An arginine, with its long stem and positively charged tip, marks one side of the binding site on this target, a bacterial cyclase. Nearby lie a largely nonpolar loop and a strand carrying a glutamate, an isoleucine and a phenylalanine. We approach this surface with a 91-residue minibinder.

Target: MPVMMVKHKVADFKQWKEVFDSMNETRRGYGWTAHEVYQDAGDPNTVTIVNHMKDIQRAKEYGTSDVLRSGMAKAGVVSAPEILFLNDAEFKEY

Starting binder: MSKFIGKILNKILRPKIAKAHKRFKKLFARVVKAKDKKIKAKGKDILEDITPLHILLMAGNDPDPRKQYKKQKKTLKKQLKALDKLEKLLN

In silico complex, binder last:
């Protein structure tokens, strides 16, 4: 399952999370299936998001949509996002 | 153009994309730090045009290396133009 990993700084995590969560239905509409949200251990406003998707092409459509563009402005993103598109290779428990 | 030449061209393009991303990070920080409200607002608008282009560059997963190169070269050209516009605004 492909994922889009995004890392950026936000002005305020709580406000960012409200905007992020307000787009849950939109993300589902583009074929996104799940997300994981992590805060940097040393800076709670440095956020890493792992977005799970069924289809990388639909992810590209979402990533360039006017809806995402509007959401990012409201969410208070304050650094250029680092973005990776990844495929799973292994998950192993010990 | 052969698939082999497409693969070579993509390898040449990668450092140019990385350089554009580094430039994007620097200019983003300058917009965030800008004190003039009108410059900051216009800078944020241009950043919203650049971000989707960056996403497309990072998502460059066409299995045909010839199509991948053509798409990424075109996208990078658009991104560099938008970065130039942003830099002009901030200078």
């Amino acid at each position: 399952m492909p994922v889009m990993m995004v890392k950026h700084k936000v002005a305020d995590f709580k406000q960012w999370k409200e905007v992020f969560d307000s787009m849950n239905e939109t993300r589902r509409g583009y074929g996104w299936t799940a997300h994981e949200v992590y805060q940097d251990a040393g800076d709670p406003n440095t956020v890493t998001i792992v977005n799970h998707m069924k289809d990388i092409q639909r992810a590209k459509e979402y990533g360039t949509s006017d809806v995402l563009r509007s959401g990012m402005a409201k969410a208070g993103v304050v650094s250029a996002p680092e973005i990776l598109f990844l495929n799973d290779a292994e998950f192993k428990e010990y | 153009m052969s698939k082999f030449i497409g693969k070579i061209l993509n390898k040449i393009l990668r450092p140019k994309i990385a350089k554009a991303h580094k430039r994007f990070k620097k200019l983003f920080a300058r917009v965030v730090k800008a004190k003039d409200k009108k410059i900051k607002a216009k800078g944020k608008d241009i950043l919203e045009d650049i971000t989707p282009l960056h996403i497309l560059l990072m998502a460059g997963n066409d299995p045909d290396p010839r199509k991948q190169y053509k798409k990424q070269k075109k996208t990078l050209k658009k991104q560099l133009k938008a970065l130039d516009k942003l830099e002009k605004l901030l200078n």

The binder's first helix faces the target's V78–E82 stretch, while its second runs from target R69 across to I83 and F85. Each candidate is made from the parent, the best design so far, and compared with it. All structures and binding outcomes here are computed, and none is measured.

## Candidate 1: positions 28 and 59

The sequence containing F28→V + A59→Q is predicted to bind much more loosely. In the parent, binder F28 rests on target loop residues V78, S79 and A80, and binder A59 sits against target K60 and F85. The candidate has no reliable pose. Valine may fall short of the loop, or glutamine may crowd its neighbors.

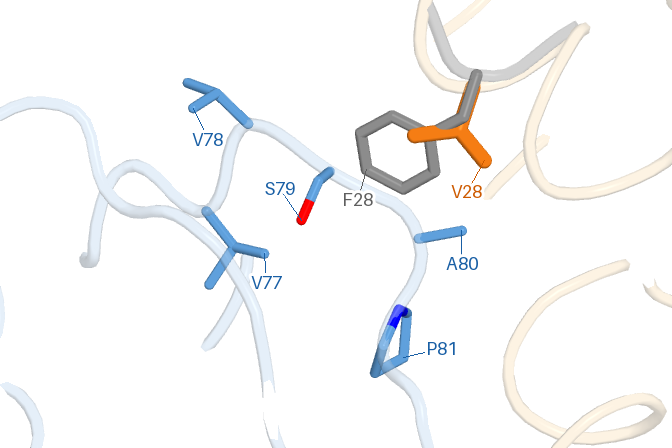
F28→V overlaid on the parent's pose, with the old side chain gray, the new one orange and target V77–P81 blue. Only one of the repeated predictions is pictured each time, with dashes for its possible hydrogen bonds; the discussion ignores those that don't recur across predictions.

## Candidate 2: positions 25 and 49

My read of the prediction for K25→F + D49→E is a loss in affinity. Binder K25 and D49 form salt bridges with target E82 and R69, respectively. F25 merely leans on A80 and E82, and E49, though still acidic, finds no lasting partner. Either missing charge pair could be responsible.

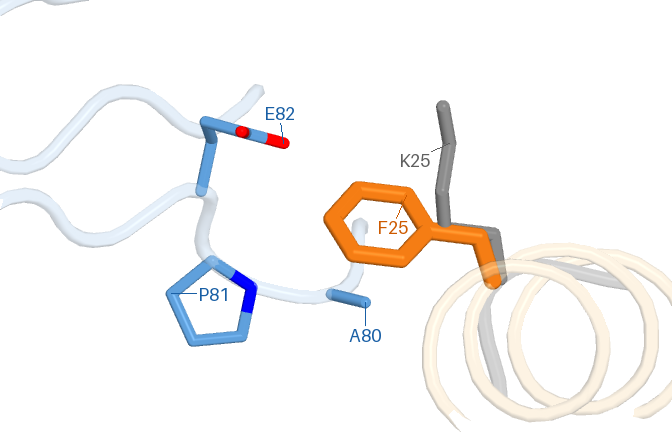
K25→F beside target A80, P81 and E82.

## Candidate 3: positions 55 and 58

Upon I55→E + M58→I, the complex is predicted to form far less readily. Both original side chains cover target I83 and F85, and I55 also meets G63. No convincing pose remains. Burying a charge on this greasy patch is probably costly, though the branched isoleucine may contribute.

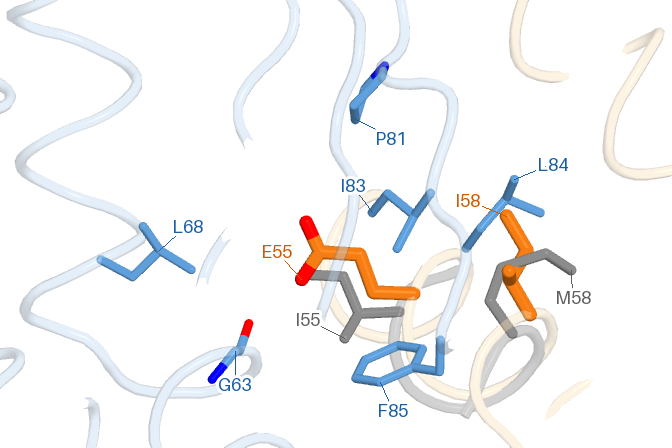
I55→E + M58→I overlaid on the parent's pose, near target G63, I83 and F85.

## Candidate 4: position 58

The sequence containing M58→L is expected to bind more loosely, and its placement is uncertain. Leucine is nonpolar too, so shape is the likely issue: methionine's flexible, unbranched chain may settle over target I83 and F85 in a way leucine cannot.

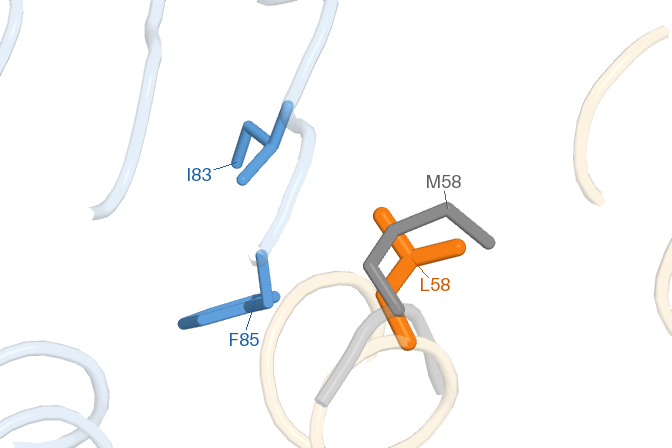
M58→L next to target I83 and F85.

## Candidate 5: position 28

For F28→H, I read the prediction as a large loss in affinity, with no dependable pose. Histidine keeps a flat ring, but a smaller and more polar one, which presumably makes a poor cover for target V78, S79 and A80.

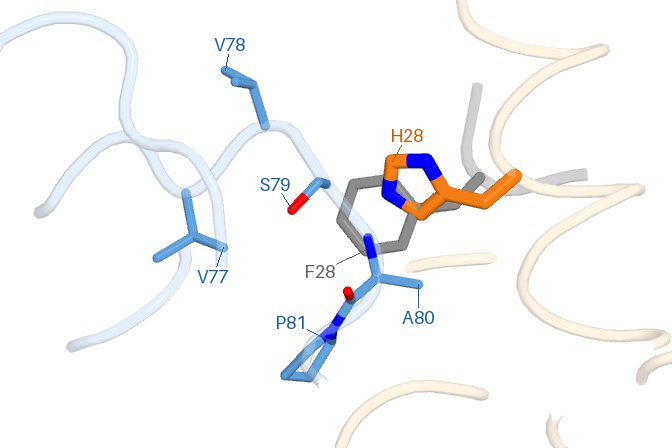
F28→H at the target's V77–P81 loop.

## Candidate 6: positions 21 and 54

Upon H21→R + H54→S, the modelled complex forms less readily. In the parent, binder H21 hydrogen-bonds to target E82, and H54 lies against target I83. Arginine could in principle pair with E82, but no trustworthy pose emerges. Its length or serine's reduced surface might be the problem.

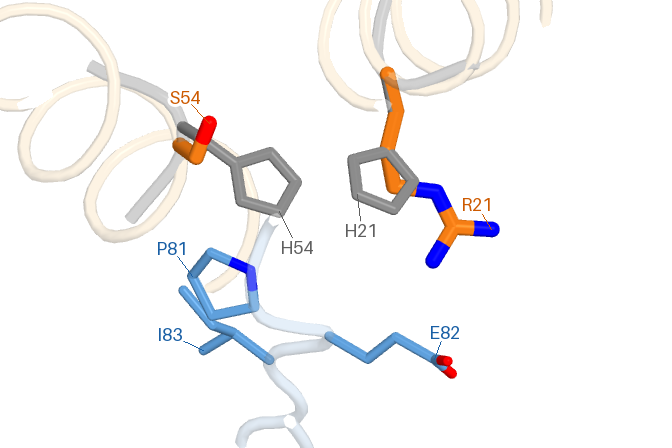
H21→R + H54→S near target P81, E82 and I83.

## Candidate 7: position 56

The sequence containing L56→F is predicted to bind far more loosely. Binder L56, on the second helix, touches target T64, whereas the candidate finds no settled position. A rigid ring may be too bulky here, though that contact alone does not explain so large an effect.

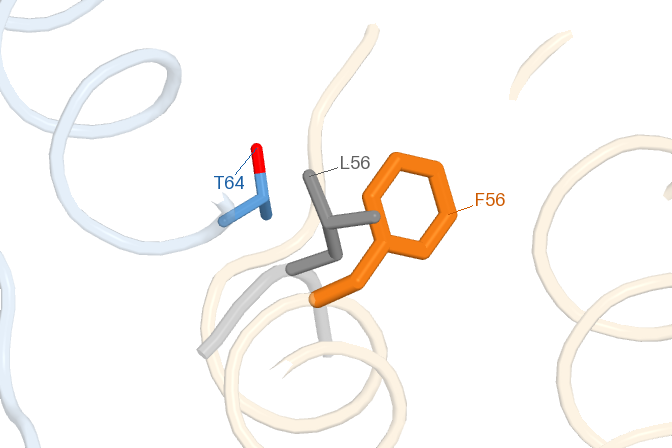
L56→F beside target T64.

## Candidate 8: position 28

My read on F28→L is a steep drop in predicted affinity, without a reliable pose. Leucine preserves the nonpolar character of the contact with target V78–A80. Together with the histidine result, this suggests that the loop needs a face both broad and nonpolar.

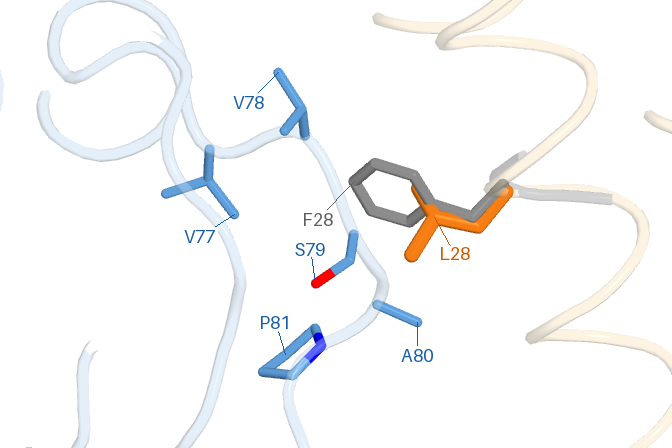
F28→L overlaid on the parent's pose at target V77–P81.

## Candidate 9: positions 48 and 55

With E48→P + I55→T, the complex is expected to form much less readily, and its arrangement is unresolved. Binder E48 lies against target R69 and makes a backbone hydrogen bond to it. Proline could distort the second helix, while threonine offers less nonpolar surface to target I83 and F85.

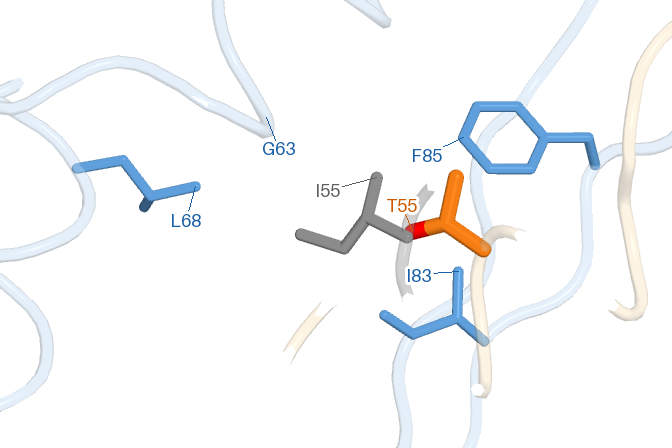
I55→T overlaid on the parent's pose, near target G63, I83 and F85.

## Candidate 10: positions 25 and 48

The sequence containing K25→Y + E48→A binds much more loosely in the prediction, with no credible pose. Tyrosine cannot reproduce the salt bridge to target E82, and alanine leaves little side chain to rest on target R69. Their effects cannot be separated.

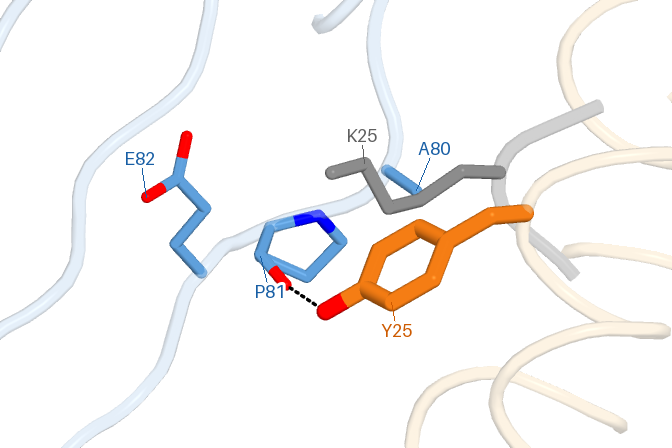
K25→Y near target A80, P81 and E82.

## Candidate 11: position 48

For E48→F, my read is a large gain in predicted affinity. Binder F48 keeps the packing and backbone hydrogen bond with target R69, and extends to M72 and A73. A glutamate near an arginine looks natural, but E48 made no salt bridge. The arginine's stem and its neighbors apparently offer a nonpolar ledge that suits a ring.

Elsewhere, binder D45 gains a backbone hydrogen bond to R69, H21 bonds to the backbone of target P81, and T51 meets P81 as F24 leaves it. This candidate becomes the parent.

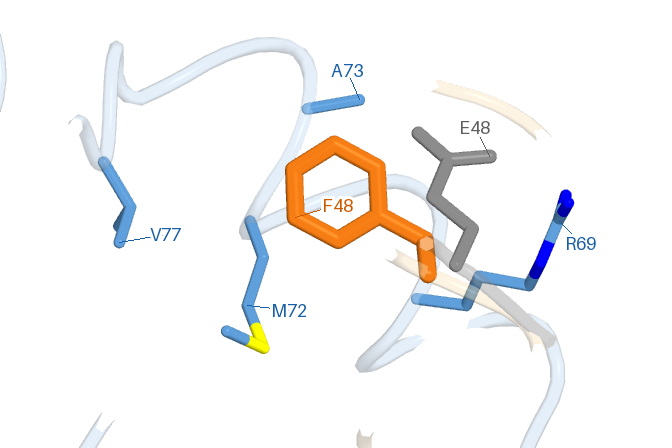
E48→F among target R69, M72, A73 and V77.

## Candidate 12: positions 52 and 55

Upon P52→A + I55→F, the complex is predicted to form more readily. Binder A52 touches target T64, as proline did. F55 retains target G63, I83 and F85 and also reaches the target's M4, A59 and K60. Binder N61 picks up a hydrogen bond to K60, while F48 loses its backbone bond to R69.

The ring plausibly fills the space between helix and strand better, and alanine may relax the binder's helix, but neither change is tested alone. Both pass into the new parent.

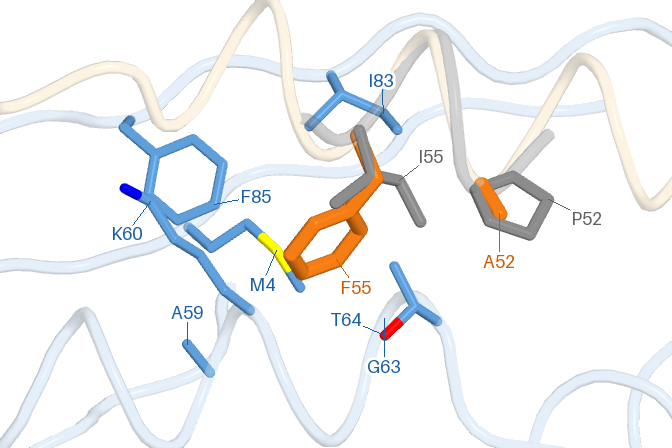
P52→A + I55→F near target M4, K60, G63, T64, I83 and F85.

## Candidate 13: positions 48 and 70

The sequence containing F48→L + K70→R is expected to bind about as tightly as the parent. L48 holds target R69 and M72 but lets go of A73, and binder F24 regains target P81. Position 70, on the binder's third helix, has no persistent target contact either way. The parent stays.

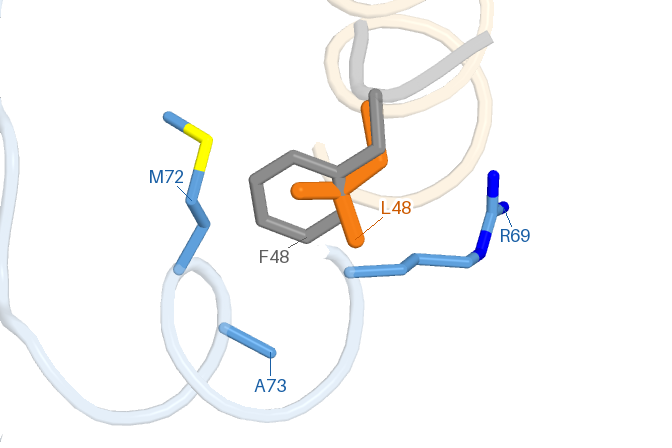
F48→L beside target R69, M72 and A73.

## Candidate 14: positions 21 and 25

I read H21→L + K25→I as a large predicted loss in affinity, with no reliable pose. These nonpolar side chains can make neither H21's hydrogen bond to the backbone of target P81 nor K25's salt bridge to E82. This edge of the site seems to need polar partners.

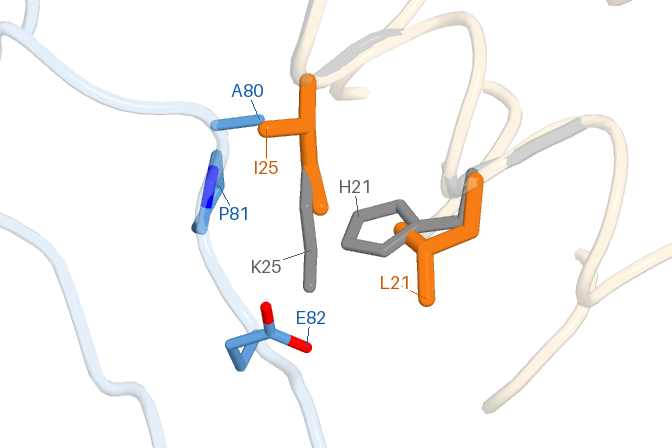
H21→L + K25→I overlaid on the parent's pose, near target A80, P81 and E82.

## Candidate 15: positions 48 and 54

With F48→L + H54→Y, the modelled complex forms about as readily as before. L48 again gives up target A73, while binder F24 meets P81. Y54 keeps histidine's contact with target I83, adds E82 and hydrogen-bonds to the I83 backbone. Gains and losses might cancel, or both changes might be neutral. Neither is kept.

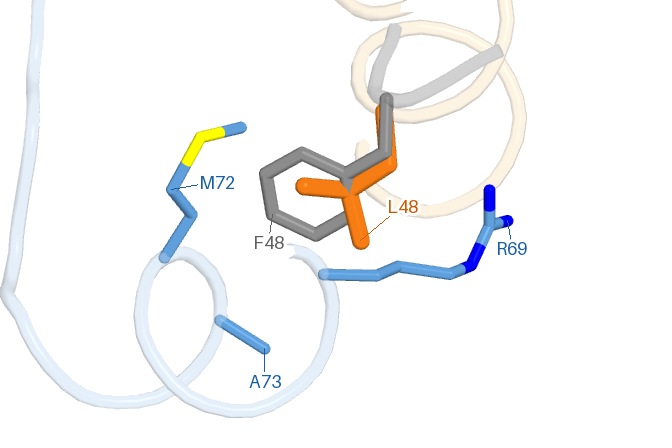
F48→L against target R69, M72 and A73.

## Candidate 16: positions 54 and 71

The sequence containing H54→Y + K71→E binds with essentially unchanged predicted tightness. Y54 makes the same additions at target E82 and I83, while binder N61 loses its bond to target K60. The charge reversal on the third helix involves no stable target contact. The parent stands.

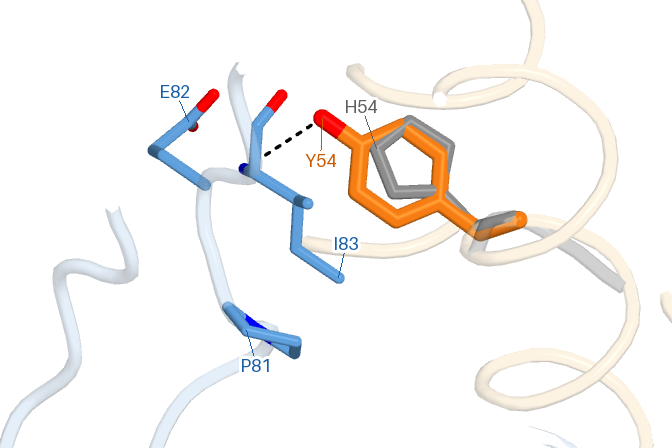
H54→Y near target P81, E82 and I83.

## Candidate 17: position 54

My read on H54→Y alone is probably no real difference in predicted affinity. Tyrosine again touches target E82 and bonds to the I83 backbone, while binder F28 loses a contact the parent makes with target V77. A new hydrogen bond may only repay the cost of displacing water, so added contacts need not help. H54 stays.

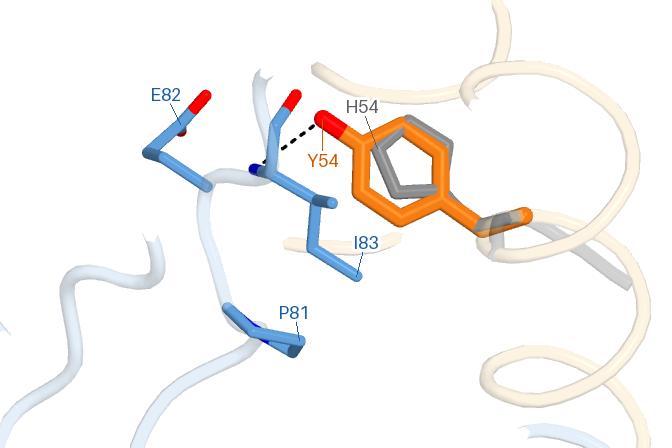
H54→Y alongside target P81, E82 and I83.

## Candidate 18: position 48

Upon F48→L alone, the complex is expected to form about as readily. Target A73 drops out of contact and binder F24 recovers P81, as before. Covering target R69 and M72 with a sizable nonpolar group therefore seems to matter more than aromaticity. The parent keeps F48.

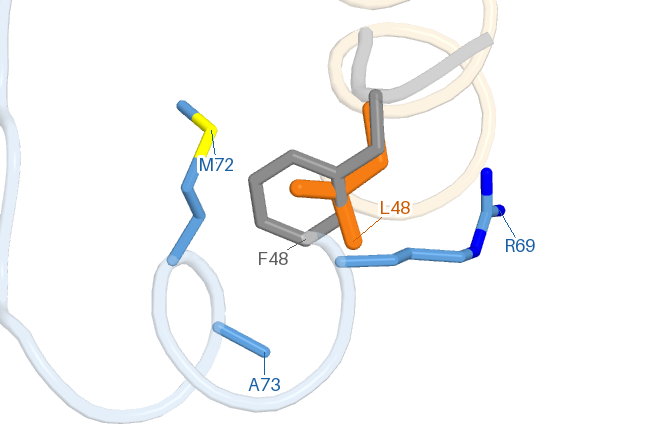
F48→L facing target R69, M72 and A73.

## Candidate 19: position 28

The sequence containing F28→L is predicted to bind far more loosely. The parent's ring spans target V77 through A80, whereas leucine again yields no dependable pose. The improved second helix apparently cannot make up for losing that broad face.

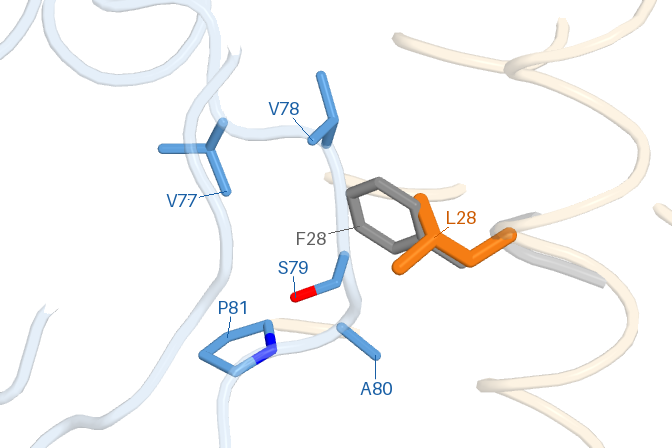
F28→L overlaid on the parent's pose along target V77–P81.

## The resulting design

Candidate 12 is the best overall, carrying E48→F + P52→A + I55→F. It has a confidently modelled interface and is predicted to bind much more tightly than the starting binder.

Final binder: MSKFIGKILNKILRPKIAKAHKRFKKLFARVVKAKDKKIKAKGKDILFDITALHFLLMAGNDPDPRKQYKKQKKTLKKQLKALDKLEKLLN

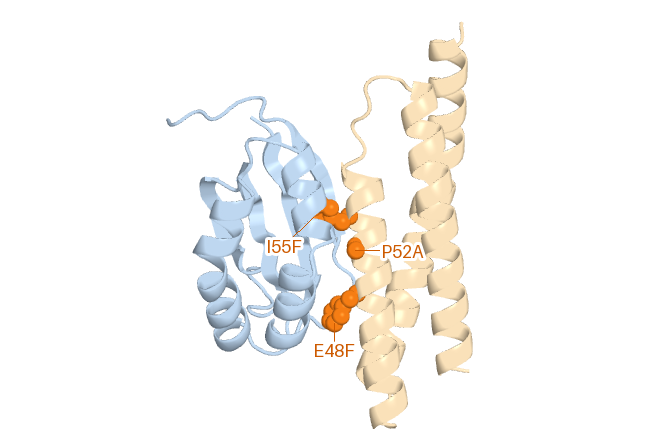
The final complex, with the target pale blue, the binder pale orange and the changed side chains as orange spheres.

## What this target wants

The predictions favor nonpolar coverage of three areas. The target's V77–A80 loop wants phenylalanine at binder position 28. The ledge at target R69 and M72 wants a sizable nonpolar residue at 48, with phenylalanine and leucine serving about equally. The patch around target I83 and F85 is best served by methionine at 58 and phenylalanine at 55, the latter tested only alongside alanine at 52.

Around these, the predictions favor keeping polar partners: binder K25 for target E82, H21 for the P81 backbone, and D45 and D49 for the charge of R69. Position 54 accepts histidine or tyrosine.

They argue against smaller or more polar residues at 28, phenylalanine at 56 and leucine at 58. With less certainty, because the changes came in pairs, they also discourage polar residues at 55 and trading the polar contacts at 21 and 25 for nonpolar ones.